# Designing a nanobody against a TatD-family DNase

The target is a TatD DNase family protein from Bacteroidota. The nanobody covers a patch built mostly from loops, with several characters side by side. Tyr100 and Trp101 offer broad aromatic faces. His9, Leu12, Ile39 and His65 line a more greasy area. Arg132, Lys184, Arg215, Lys217 and Arg218 supply positive charge, while Glu14 and Asp102 add a little negative charge.

The verdicts on binding come from scoring the interfaces of predicted structures, so both the structures and the outcomes are computed, not measured.

Target sequence: MEWIDTHTHLFLPEFDADRDAVIQRALQTGVKYMLLPNIDENSLQSLYACATQYADCCKAMMGLHPCSVNREVKKQLQIIAKQFDENKFIAVGEIGLDYYWDLTYRAEQLEAFRTQLHWAGEWHLPVSVHSRSSLDDCIQEIKNIQRGQLKGVFHCFTGTIEQAKQIIDLGFALGIGGVITFPKSTALRETISQIPPAHIVLETDAPYLSPVPFRGKRNESSRIPYIAQTLSSLYDLHESEIARITTANALRIFPI

Starting nanobody: QVQLVESGGGLVQAGGSLRLSCAASGLSFIDYDLGWFRQAPGKEREFVAAITRLGITIYADSVKGRFTISRDNSKNTQYLQMNSLKPEDTAVYYCAAPPGEDDEGSYANLYWGQGTQVTVSS

Predicted structure:
């Protein structure tokens, strides 16, 4: 069985001690590609080091994360845009809106999101979307721009069936991670059981959100099969079918 | 059960420094954004600083440049370094670990410490 982890931060310092072992375990498990979303101007060096050292399996995305947006957003975007002139990436990401902690820079986040969506459409790259306390706004911003040029993934989807349908109607897939395995995630499991698996991609969000039975431990891309086991039960499909479908979905979305 | 315990508060002269710590038990900080809030007498609790799981720091305008939030997931601890303290920083300071994505749609997992008093004399 082959898998793709569509959202993982293997370049973060949490993996500095054993990154190679983590990646080798993922490869041994059958995780063929690990997609690495950038965060901001401060994570560029570590992102490039990881993607270069593990070029056969680790593929970089480039973008400015909404939590990193500040009053200097135009300068931040200039730095991120320059990366696309100098390097190739499989997606624009991680981008979006985060209204959880502080709304001081809501306008700047919207500017960054709209700008980077425009880049994705113009450069024919898929998008990896972050949302927190902002899912309806992310959907609406994409609706406002969409004319057939945008596709991608709503990363770590935990929304309602109505939000899922809107995302799918926009040509986007749902990123499903370890949260689907959590005992409290009954509503999410019910929602996902109603969605055709053709709209699902898998992710870990490592080092975070370890699936059951690894709650409280550092996550890693080798945990993808534990997320898939839950989907296998929800869809009444063999795990090998989940692997085939979700891997095909990811390859259709991302130019790996 | 989850417990957050603040320490490092006290009395300090204006212009001085304090370092607050918050240690957790029953909860692993790796999955959580972490925050600090404060409440002065007769006022509402207000946001001071946050640090996301990704290490991104967010500060209220009133403390930018003076306060630094950090985390050490291996010690299950977060810190607030407070420099250039002013009398208006006098408050009870609370450590917070608000719901992560694993608690989607639930406030029941909003965790607060008991608070530590910071008093800045003029």
């Amino acid at each position: 069985m082959e898998w793709i982890d569509t959202h993982t931060h293997l370049f973060l310092p949490e993996f500095d001690a054993d990154r190679d072992a983590v990646i080798q375990r993922a490869l041994q498990t059958g995780v063929k590609y690990m997609l690495l979303p950038n965060i901001d101007e401060n994570s560029l060096q570590s992102l490039y080091a990881c993607a270069t050292q593990y070029a056969d399996c680790c593929k970089a995305m480039m973008g400015l994360h909404p939590c990193s947006v500040n009053r200097e957003v135009k300068k931040q975007l200039q730095i991120i845009a320059k990366q696309f002139d100098e390097n190739k990436f499989i997606a624009v990401g991680e981008i979006g809106l985060d209204y959880y902690w502080d709304l001081t820079y809501r306008a700047e986040q919207l500017e960054a999101f709209r700008t980077q969506l425009h880049w994705a459409g113009e450069w024919h790259l898929p998008v990896s979307v972050h949302s927190r306390s902002s899912l309806d706004d992310c959907i609406q911003e994409i609706k406002n721009i969409q004319r057939g040029q945008l596709k991608g993934v709503f990363h770590c989807f935990t929304g309602t069936i109505e939000q899922a349908k809107q995302i799918i109607d926009l040509g986007f897939a749902l990123g499903i991670g370890g949260v689907i395995t959590f005992p409290k995630s009954t509503a999410l499991r019910e929602t996902i059981s109603q969605i055709p698996p053709a709209h699902i991609v898998l992710e870990t969000d490592a080092p975070y959100l370890s699936p059951v039975p690894f709650r409280g431990k550092r996550n890693e891309s080798s945990r993808i099969p534990y997320i898939a086991q839950t989907l296998s039960s929800l869809y009444d499909l063999h795990e090998s079918e989940i692997a085939r479908i979700t891997t095909a979905n990811a390859l259709r979305i991302f130019p790996i | 059960q989850v417990q957050l315990v603040e320490s490092g508060g006290g009395l300090v002269q204006a212009g001085g420094s304090l370092r607050l710590s918050c240690a957790a038990s029953g909860l692993s900080f790796i999955d959580y954004d972490l925050g600090w809030f404060r409440q002065a007498p007769g006022k509402e609790r207000e946001f001071v600083a946050a640090i996301t799981r990704l290490g991104i720091t967010i500060y209220a305008d009133s403390v930018k440049g003076r306060f630094t939030i950090s985390r050490d997931n291996s010690k299950n601890t977060q810190y607030l370094q407070m420099n250039s303290l002013k009398p208006e920083d006098t408050a009870v300071y609370y450590c917070a670990a608000p719901p992560g994505e694993d608690d989607e749609g639930s406030y029941a997992n909003l965790y607060w410490g008991q608070g530590t008093q910071v008093t800045v004399s003029s």

Numbering runs sequentially along each chain, not by an antibody scheme. Each round tests its swaps on the working design, the best one so far.

## 1. Position 35, at the end of CDR1

Problem: Gly35 has no side chain beyond a hydrogen. What happens if it becomes a large aromatic residue, p.Gly35Tyr?

Solution: Predicted binding is sharply reduced, and the working design stays as it was. Gly35 only grazes the target's Trp101. With Tyr35 the model no longer settles on a trustworthy placement, so its contacts can't be read. The likely trouble is bulk, in a spot that previously held almost none.

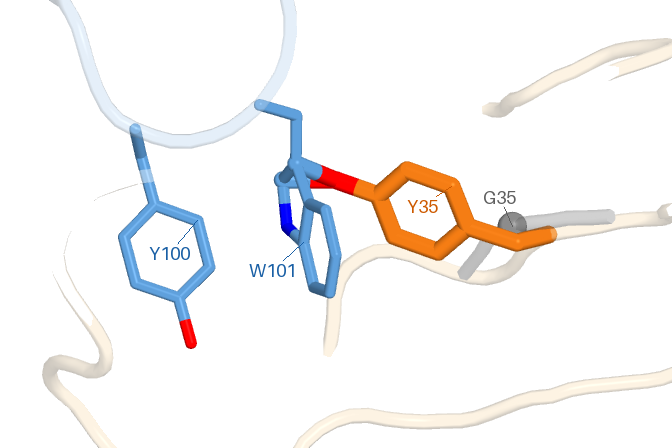
Close-up of p.Gly35Tyr, with the old side chain in gray, the new one in orange and the target's Tyr100 and Trp101 in blue. The close-ups each come from a single predicted structure, whose polar contacts are dashed; only those that persist from model to model count as bonds in the text.

## 2. Position 105, in CDR3

Problem: Gly105 sits in the long CDR3 loop. Does an aromatic side chain there, p.Gly105Phe, help the loop hold the target?

Solution: Predicted binding is essentially unchanged, so Gly105 stays. The glycine makes no lasting contact with the target, and Phe105 manages only a light touch on Thr158. A large side chain probably adds little when it meets so little surface.

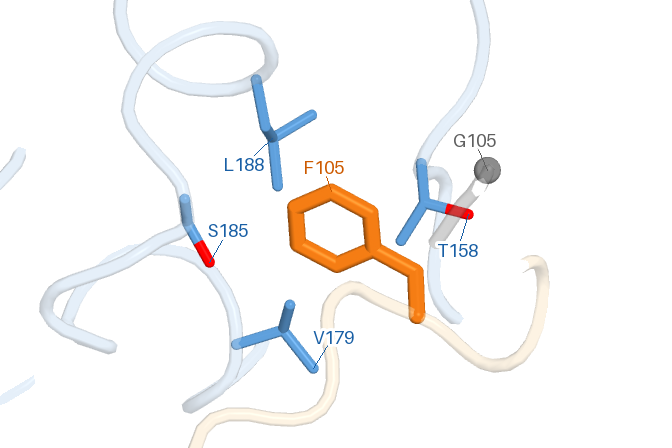
Close-up of p.Gly105Phe, the old binder laid onto the new pose, with the target's Thr158, Val179, Ser185 and Leu188.

## 3. Position 101, in CDR3

Problem: Glu101 carries a negative charge on a fairly long side chain. Would the same charge on a shorter one, p.Glu101Asp, do better?

Solution: The swap leaves predicted binding about level, and Glu101 is kept. Glu101 lies near the target's Asp205, an unfavorable pairing of like charges. Asp101 gains a salt bridge with the target's Arg132 but remains close to Asp205, so the attraction and the repulsion may roughly offset each other.

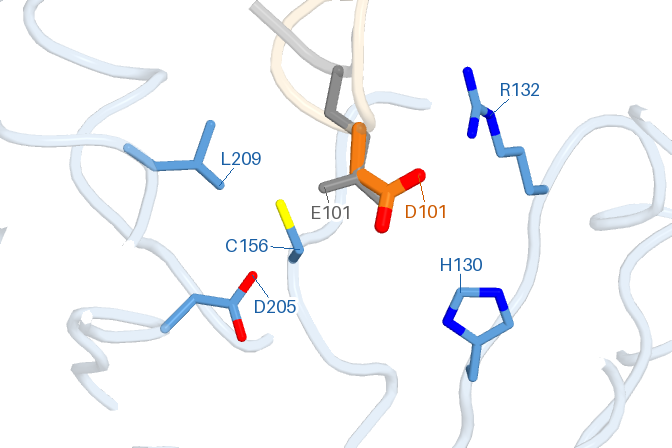
Close-up of p.Glu101Asp, with the target's His130, Arg132, Cys156, Asp205 and Leu209.

## 4. Position 33, in CDR1

Problem: Asp33 is small and acidic. Can the binder do without that charge, as in p.Asp33Pro?

Solution: Predicted binding is unchanged, to a close approximation, and Asp33 remains. This is surprising, because Asp33 hydrogen-bonds to and rests against the target's Trp101 and forms a salt bridge with its Arg132, whereas Pro33 only skims Trp101. Elsewhere, the binder's own Arg71 gains a salt bridge with the target's Glu14. That may compensate in part, but the contacts don't settle it.

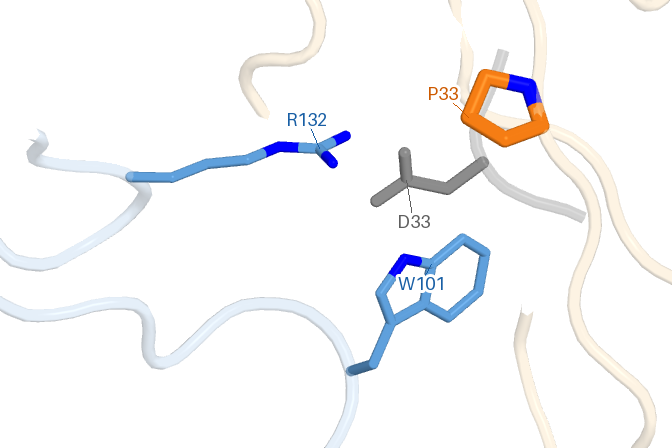
Close-up of p.Asp33Pro, with the target's Trp101 and Arg132.

## 5. Positions 34, 50 and 102 together

Problem: Three swaps arrive at once, p.Leu34Asp/Ala50Asp/Asp102Pro, in CDR1, CDR2 and CDR3. How does the interface take two new acids and a proline?

Solution: Predicted binding falls sharply, and none of the three is carried forward. Before the change, Leu34 grazes the target's Trp101, Ala50 sits snugly against it, and Asp102 has no lasting contact. Afterward, none of the new residues has a reliably modelled position. Putting charge where nonpolar side chains met an aromatic ring is a plausible cause, but the round can't say which swap does the damage.

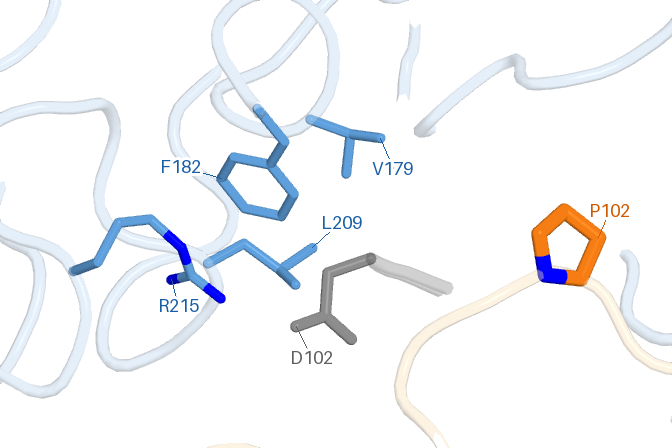
Close-up of p.Asp102Pro, the variant laid onto the earlier design's pose, with the target's Val179, Phe182, Leu209 and Arg215.

## 6. Position 100, in CDR3

Problem: Gly100 has no side chain to reach with. What does a long, positively charged one do here, in p.Gly100Arg?

Solution: Predicted binding is improved, and Arg100 joins the working design. Gly100 merely brushes the target's Arg132. Arg100 instead lies against Phe182, although it also comes near Arg215, which shares its charge. The added contact with Phe182 probably outweighs that repulsion.

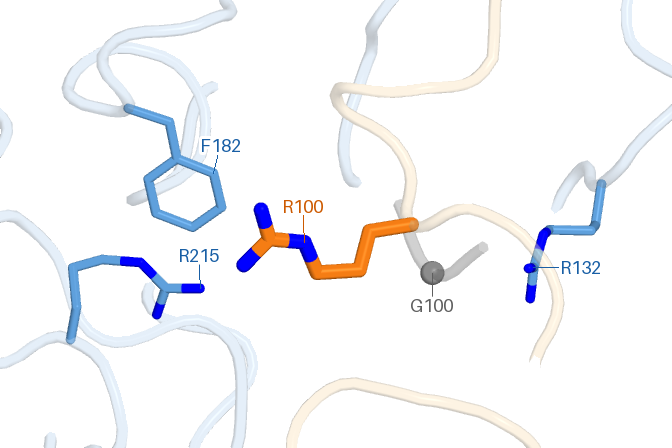
Close-up of p.Gly100Arg, with the target's Arg132, Phe182 and Arg215.

## 7. Position 33 again

Problem: Asp33 returns, this time with its charge kept and its side chain lengthened by one carbon. Does p.Asp33Glu change anything?

Solution: It does: predicted binding is improved, and Glu33 is carried forward beside Arg100. Glu33 keeps the whole set of contacts Asp33 had, namely the hydrogen bond and packing with the target's Trp101 and the salt bridge with Arg132. Around it, the binder's Asp31 trades a hydrogen bond to the backbone of Leu209 for one to the backbone of Gly216, and Arg53 reaches Leu209. Pro99 loses its backbone hydrogen bond to Arg132, and Glu101 leaves Cys156. The longer acid may simply fit better, but the contacts don't show why.

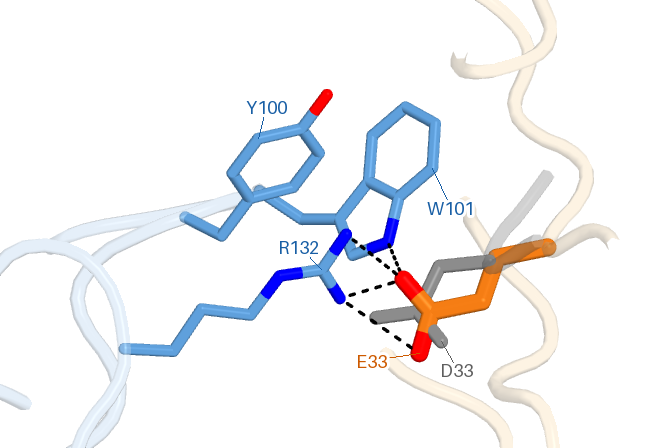
Close-up of p.Asp33Glu, with the target's Tyr100, Trp101 and Arg132.

## 8. Position 54, in CDR2

Problem: Leu54 is a mid-sized greasy residue at the tip of CDR2. Is a larger aromatic one, p.Leu54Phe, a better filler?

Solution: Predicted binding is reduced, so Leu54 stays. Leu54 nestles among the target's His9, Ile39 and His65. Phe54 keeps all three and adds Leu12 and Tyr208, yet its neighbors shift: Ile56 loses Ile39 and Arg53 loses Leu209. The bulkier ring may crowd this area, at a cost its extra contacts don't repay.

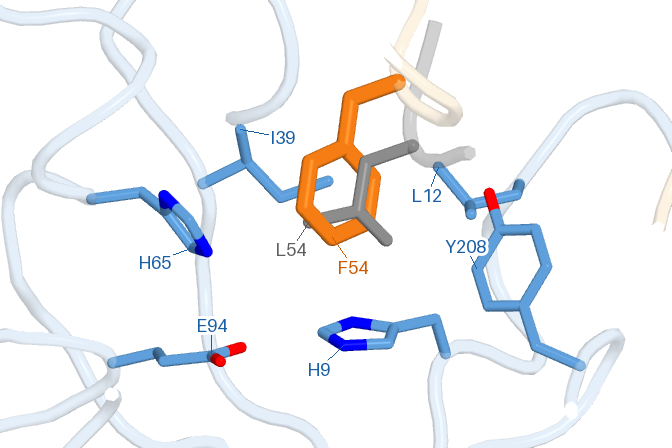
Close-up of p.Leu54Phe, with the target's His9, Leu12, Ile39, His65, Glu94 and Tyr208.

## 9. Position 58, in CDR2

Problem: Ile58 is branched and nonpolar. What if it too becomes aromatic, with p.Ile58Phe?

Solution: Predicted binding drops sharply, and Ile58 is retained. Both side chains touch the same target residues: Cys67, Trp101 and Asp102. The visible losses are next door, where the binder's Phe47 gives up Asp102 and Thr52 gives up Cys67. Phenylalanine's extra size may be pushing these neighbors aside, though such modest changes don't fully explain so large a fall.

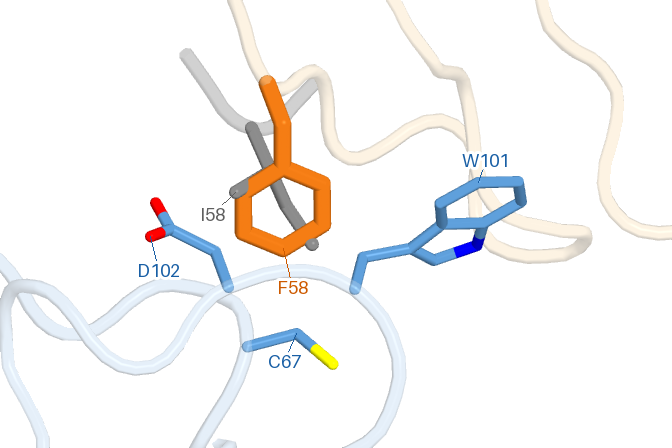
Close-up of p.Ile58Phe, with the target's Cys67, Trp101 and Asp102.

## 10. Positions 53, 103 and 107 together

Problem: One swap in CDR2 and two in CDR3 come as a set, p.Arg53Ile/Asp103Tyr/Tyr107Asn. Where does this exchange of charged, aromatic and polar groups leave the design?

Solution: Roughly where it began: predicted binding is unchanged, and the set isn't adopted. Ile53 still lies on the target's Tyr208 and no longer puts a positive charge near Arg132, but it loses a backbone hydrogen bond to Tyr208 and its contact with Leu209. Tyr103 moves from Thr158 to Cys156 and Leu209. Asn107 stays against Tyr100, and its side chain gains a hydrogen bond to that residue's backbone. Gains and losses may cancel, but the swaps can't be judged separately.

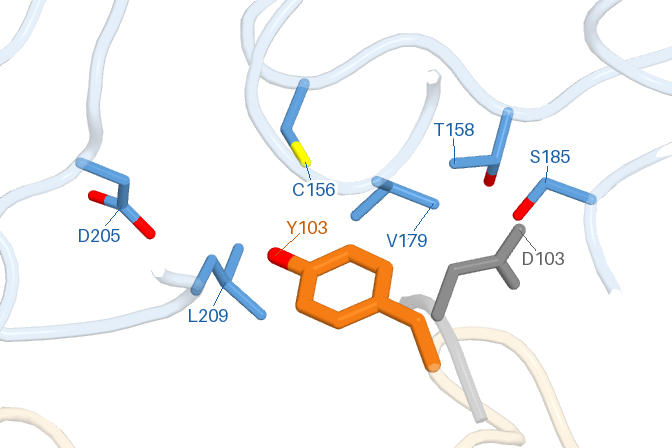
Close-up of p.Asp103Tyr, with the target's Cys156, Thr158, Val179, Ser185, Asp205 and Leu209.

## 11. Position 105 again

Problem: The working design now has Arg100 and Glu33. Does p.Gly105Phe behave differently in this setting?

Solution: Its contacts do, but predicted binding is again about the same, and Gly105 stays. Phe105 now rests against the target's Tyr100, a natural partner for an aromatic ring. Nearby, Asp103 gains a backbone hydrogen bond to Ser133, while Arg53 loses Leu209. That loss may offset some of the gain.

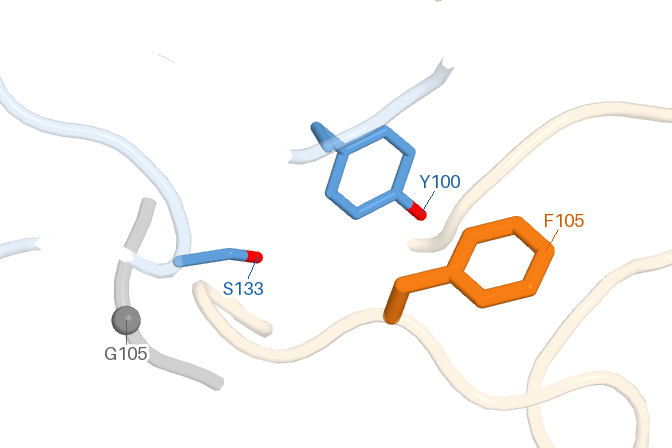
Close-up of p.Gly105Phe, the old binder laid onto the new pose, with the target's Tyr100 and Ser133.

## 12. Position 30, in CDR1

Problem: Ile30 is greasy but sits near polar and charged target residues. Would a polar side chain, p.Ile30Asn, suit the spot better?

Solution: Predicted binding holds steady, and Ile30 remains. The isoleucine lightly touches the target's Glu14, Pro207, Tyr208, Gly216 and Arg218. Asn30 is just as loosely placed, near Pro207, Tyr208 and Leu209. With contacts this faint either way, the choice of side chain probably matters little here.

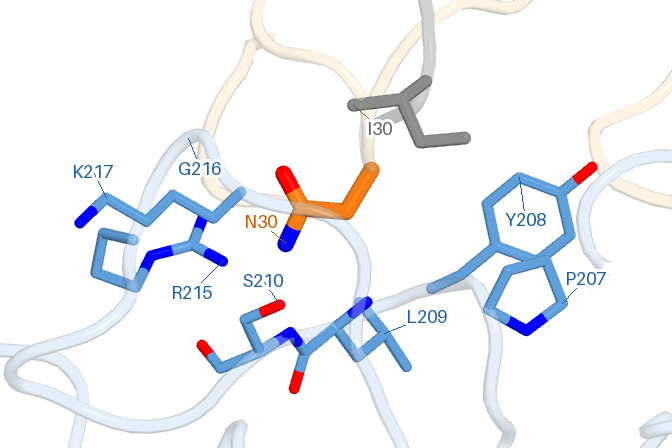
Close-up of p.Ile30Asn, with the target's Pro207, Tyr208, Leu209, Ser210, Arg215, Gly216 and Lys217.

## 13. Positions 50, 105 and 107 together

Problem: The next set is p.Ala50Leu/Gly105His/Tyr107Ile, one swap in CDR2 and two in CDR3. Can the interface absorb a bigger residue at 50 and the loss of an aromatic one at 107?

Solution: Predicted binding is sharply reduced, and all three swaps are dropped. Leu50 still sits against the target's Trp101, as Ala50 did, and His105 finds no more lasting contact than Gly105. Ile107, however, loses the hold Tyr107 had on Tyr100, and the binder's Phe47 comes away from Trp101 and Asp102. Weaker aromatic contact is a likely contributor, but no single swap can be blamed.

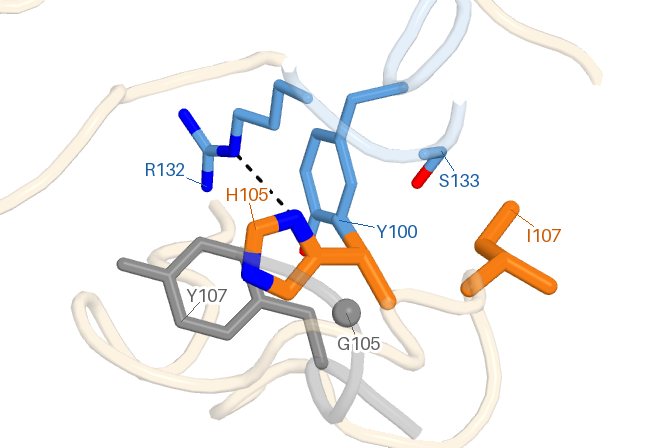
Close-up of p.Tyr107Ile and p.Gly105His, the old binder laid onto the new pose, with the target's Tyr100, Arg132 and Ser133.

## 14. Positions 28, 102 and 103 together

Problem: Here CDR1 gains a positive charge while CDR3 gives up two negative ones: p.Ser28Arg/Asp102Ile/Asp103Asn. What does that shift in charge do?

Solution: Predicted binding is reduced, and the working design stands. Arg28 actually improves on Ser28's faint touch, lying on the target's Gly216 and hydrogen-bonding to its backbone. Ile102 has no lasting contact, like Asp102 before it, and Asn103 holds Thr158 more loosely than Asp103 did. One possible reason is that Arg28 brings positive charge to a stretch already rich in it, around Arg215, Lys217 and Arg218. The set doesn't isolate that effect.

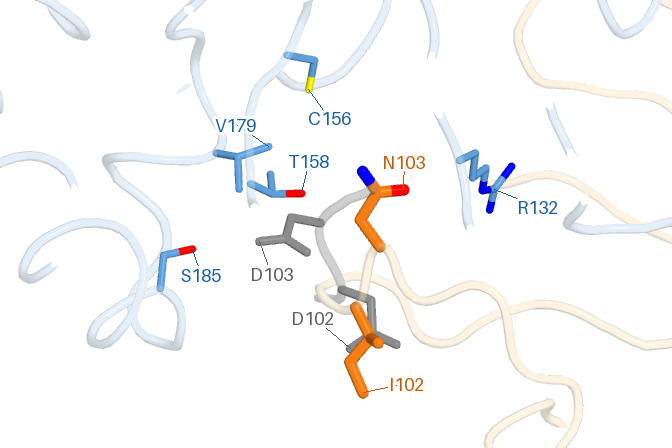
Close-up of p.Asp103Asn and p.Asp102Ile, with the target's Arg132, Cys156, Thr158, Val179 and Ser185.

## 15. Positions 28, 98 and 110 together

Problem: Arg28 comes back with two different partners in CDR3, as p.Ser28Arg/Pro98Asp/Leu110Tyr. Can polar groups take over beside the target's aromatic pair?

Solution: Predicted binding is sharply reduced, and nothing is kept. On paper the new contacts look generous. Asp98 hydrogen-bonds to the target's Tyr100 and forms a salt bridge with Arg132, and Tyr110 touches both Tyr100 and Trp101. But Asp98 loses the contact Pro98 had with Trp101, and Phe47 loses Asp102. Replacing a nonpolar residue with a charged one beside Trp101 may be costly, though the three swaps can't be separated.

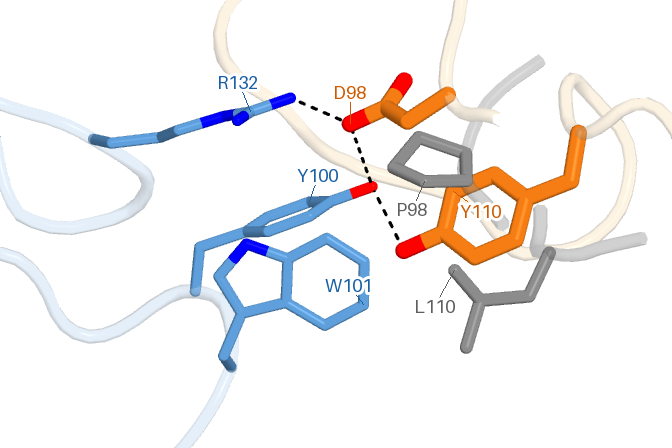
Close-up of p.Pro98Asp and p.Leu110Tyr, with the target's Tyr100, Trp101 and Arg132.

## 16. Positions 30, 102 and 105 together

Problem: Two swaps already seen alone, at 30 and 105, now join a new one at 102: p.Ile30Asn/Asp102Ser/Gly105Phe. Do they add up to anything as a set?

Solution: Predicted binding is improved, and all three enter the working design. Asn30 settles against the target's Arg218. Phe105 lies on Tyr100 and makes a backbone hydrogen bond to Ser133. Asp103, itself unaltered, now touches Arg132 and hydrogen-bonds to Ser133 and Thr158. Ser102, like Asp102, has no lasting contact. A better-anchored CDR3 is a reasonable explanation, but the gain belongs to the set, since neither Asn30 nor Phe105 shifted the prediction alone and Ser102 was never tried by itself.

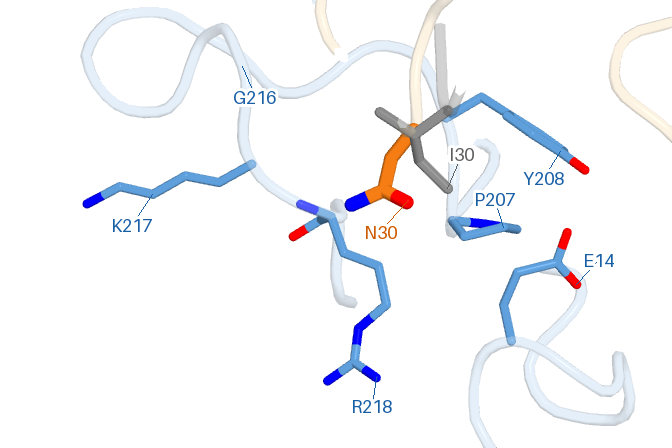
Close-up of p.Ile30Asn, with the target's Glu14, Pro207, Tyr208, Gly216, Lys217 and Arg218.

## 17. Position 105 once more

Problem: Phe105 is now part of the working design. Does it need to be aromatic, or will a greasy, non-aromatic residue do, as in p.Phe105Leu?

Solution: Predicted binding is reduced, and Phe105 stays. Leu105 still touches the target's Tyr100 but loses the backbone hydrogen bond to Ser133. Other contacts go too: Asn30 with Arg218, Asp103's hydrogen bond to Thr158, and Tyr111's to Lys184. An aromatic ring is probably the better match for Tyr100 in this setting.

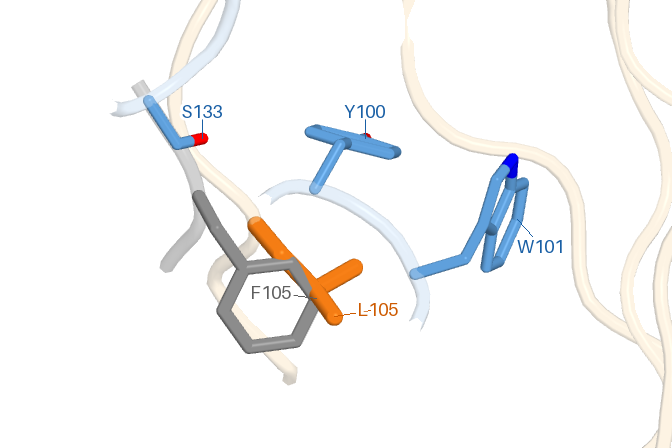
Close-up of p.Phe105Leu, with the target's Tyr100, Trp101 and Ser133.

## The final design

The best design carries p.Ile30Asn/Asp33Glu/Gly100Arg/Asp102Ser/Gly105Phe. Its predicted binding is greatly improved over the starting nanobody.

Final nanobody: QVQLVESGGGLVQAGGSLRLSCAASGLSFNDYELGWFRQAPGKEREFVAAITRLGITIYADSVKGRFTISRDNSKNTQYLQMNSLKPEDTAVYYCAAPPRESDEFSYANLYWGQGTQVTVSS

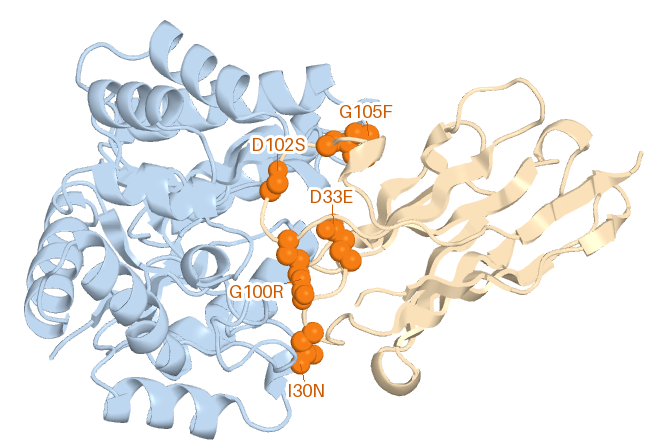
The whole final complex, with the target in pale blue, the binder in pale orange and the side chains that differ from the start as orange spheres.

## What this target wants from a binder

The predictions favor a binder built around the target's Tyr100 and Trp101. Phe37, Phe47, Ala50, Ile58 and Pro98 all meet Trp101, and Pro98 and Phe105 meet Tyr100. These positions call for nonpolar or aromatic side chains of the right size. Phenylalanine at 58 is strongly disfavored, and tyrosine at 35 probably fails for lack of room. Acids at 34 and 50, or at 98, appear only in sets that fare badly, so they are best treated with suspicion.

Position 33 favors glutamate, which pairs with Trp101 and Arg132. Yet proline matched aspartate there, so charge alone isn't the whole story. In CDR2, Leu54 suits the area around His9, Ile39 and His65 better than phenylalanine does.

In CDR3, arginine at 100 is favored for its reach to Phe182. Phenylalanine at 105 helps only in context: it was neutral twice, then part of a successful set, and better than leucine once there. Asn30 and Ser102 share in that set's gain, but their own contributions remain unclear. Arginine at 28 is worth avoiding for now, since both sets containing it lost ground beside an already positive stretch of the target.

The broader lesson is that more contacts don't guarantee a better prediction. Several swaps gained contacts and still lost ground, so fit and the behavior of neighboring residues deserve as much attention as the new side chain itself.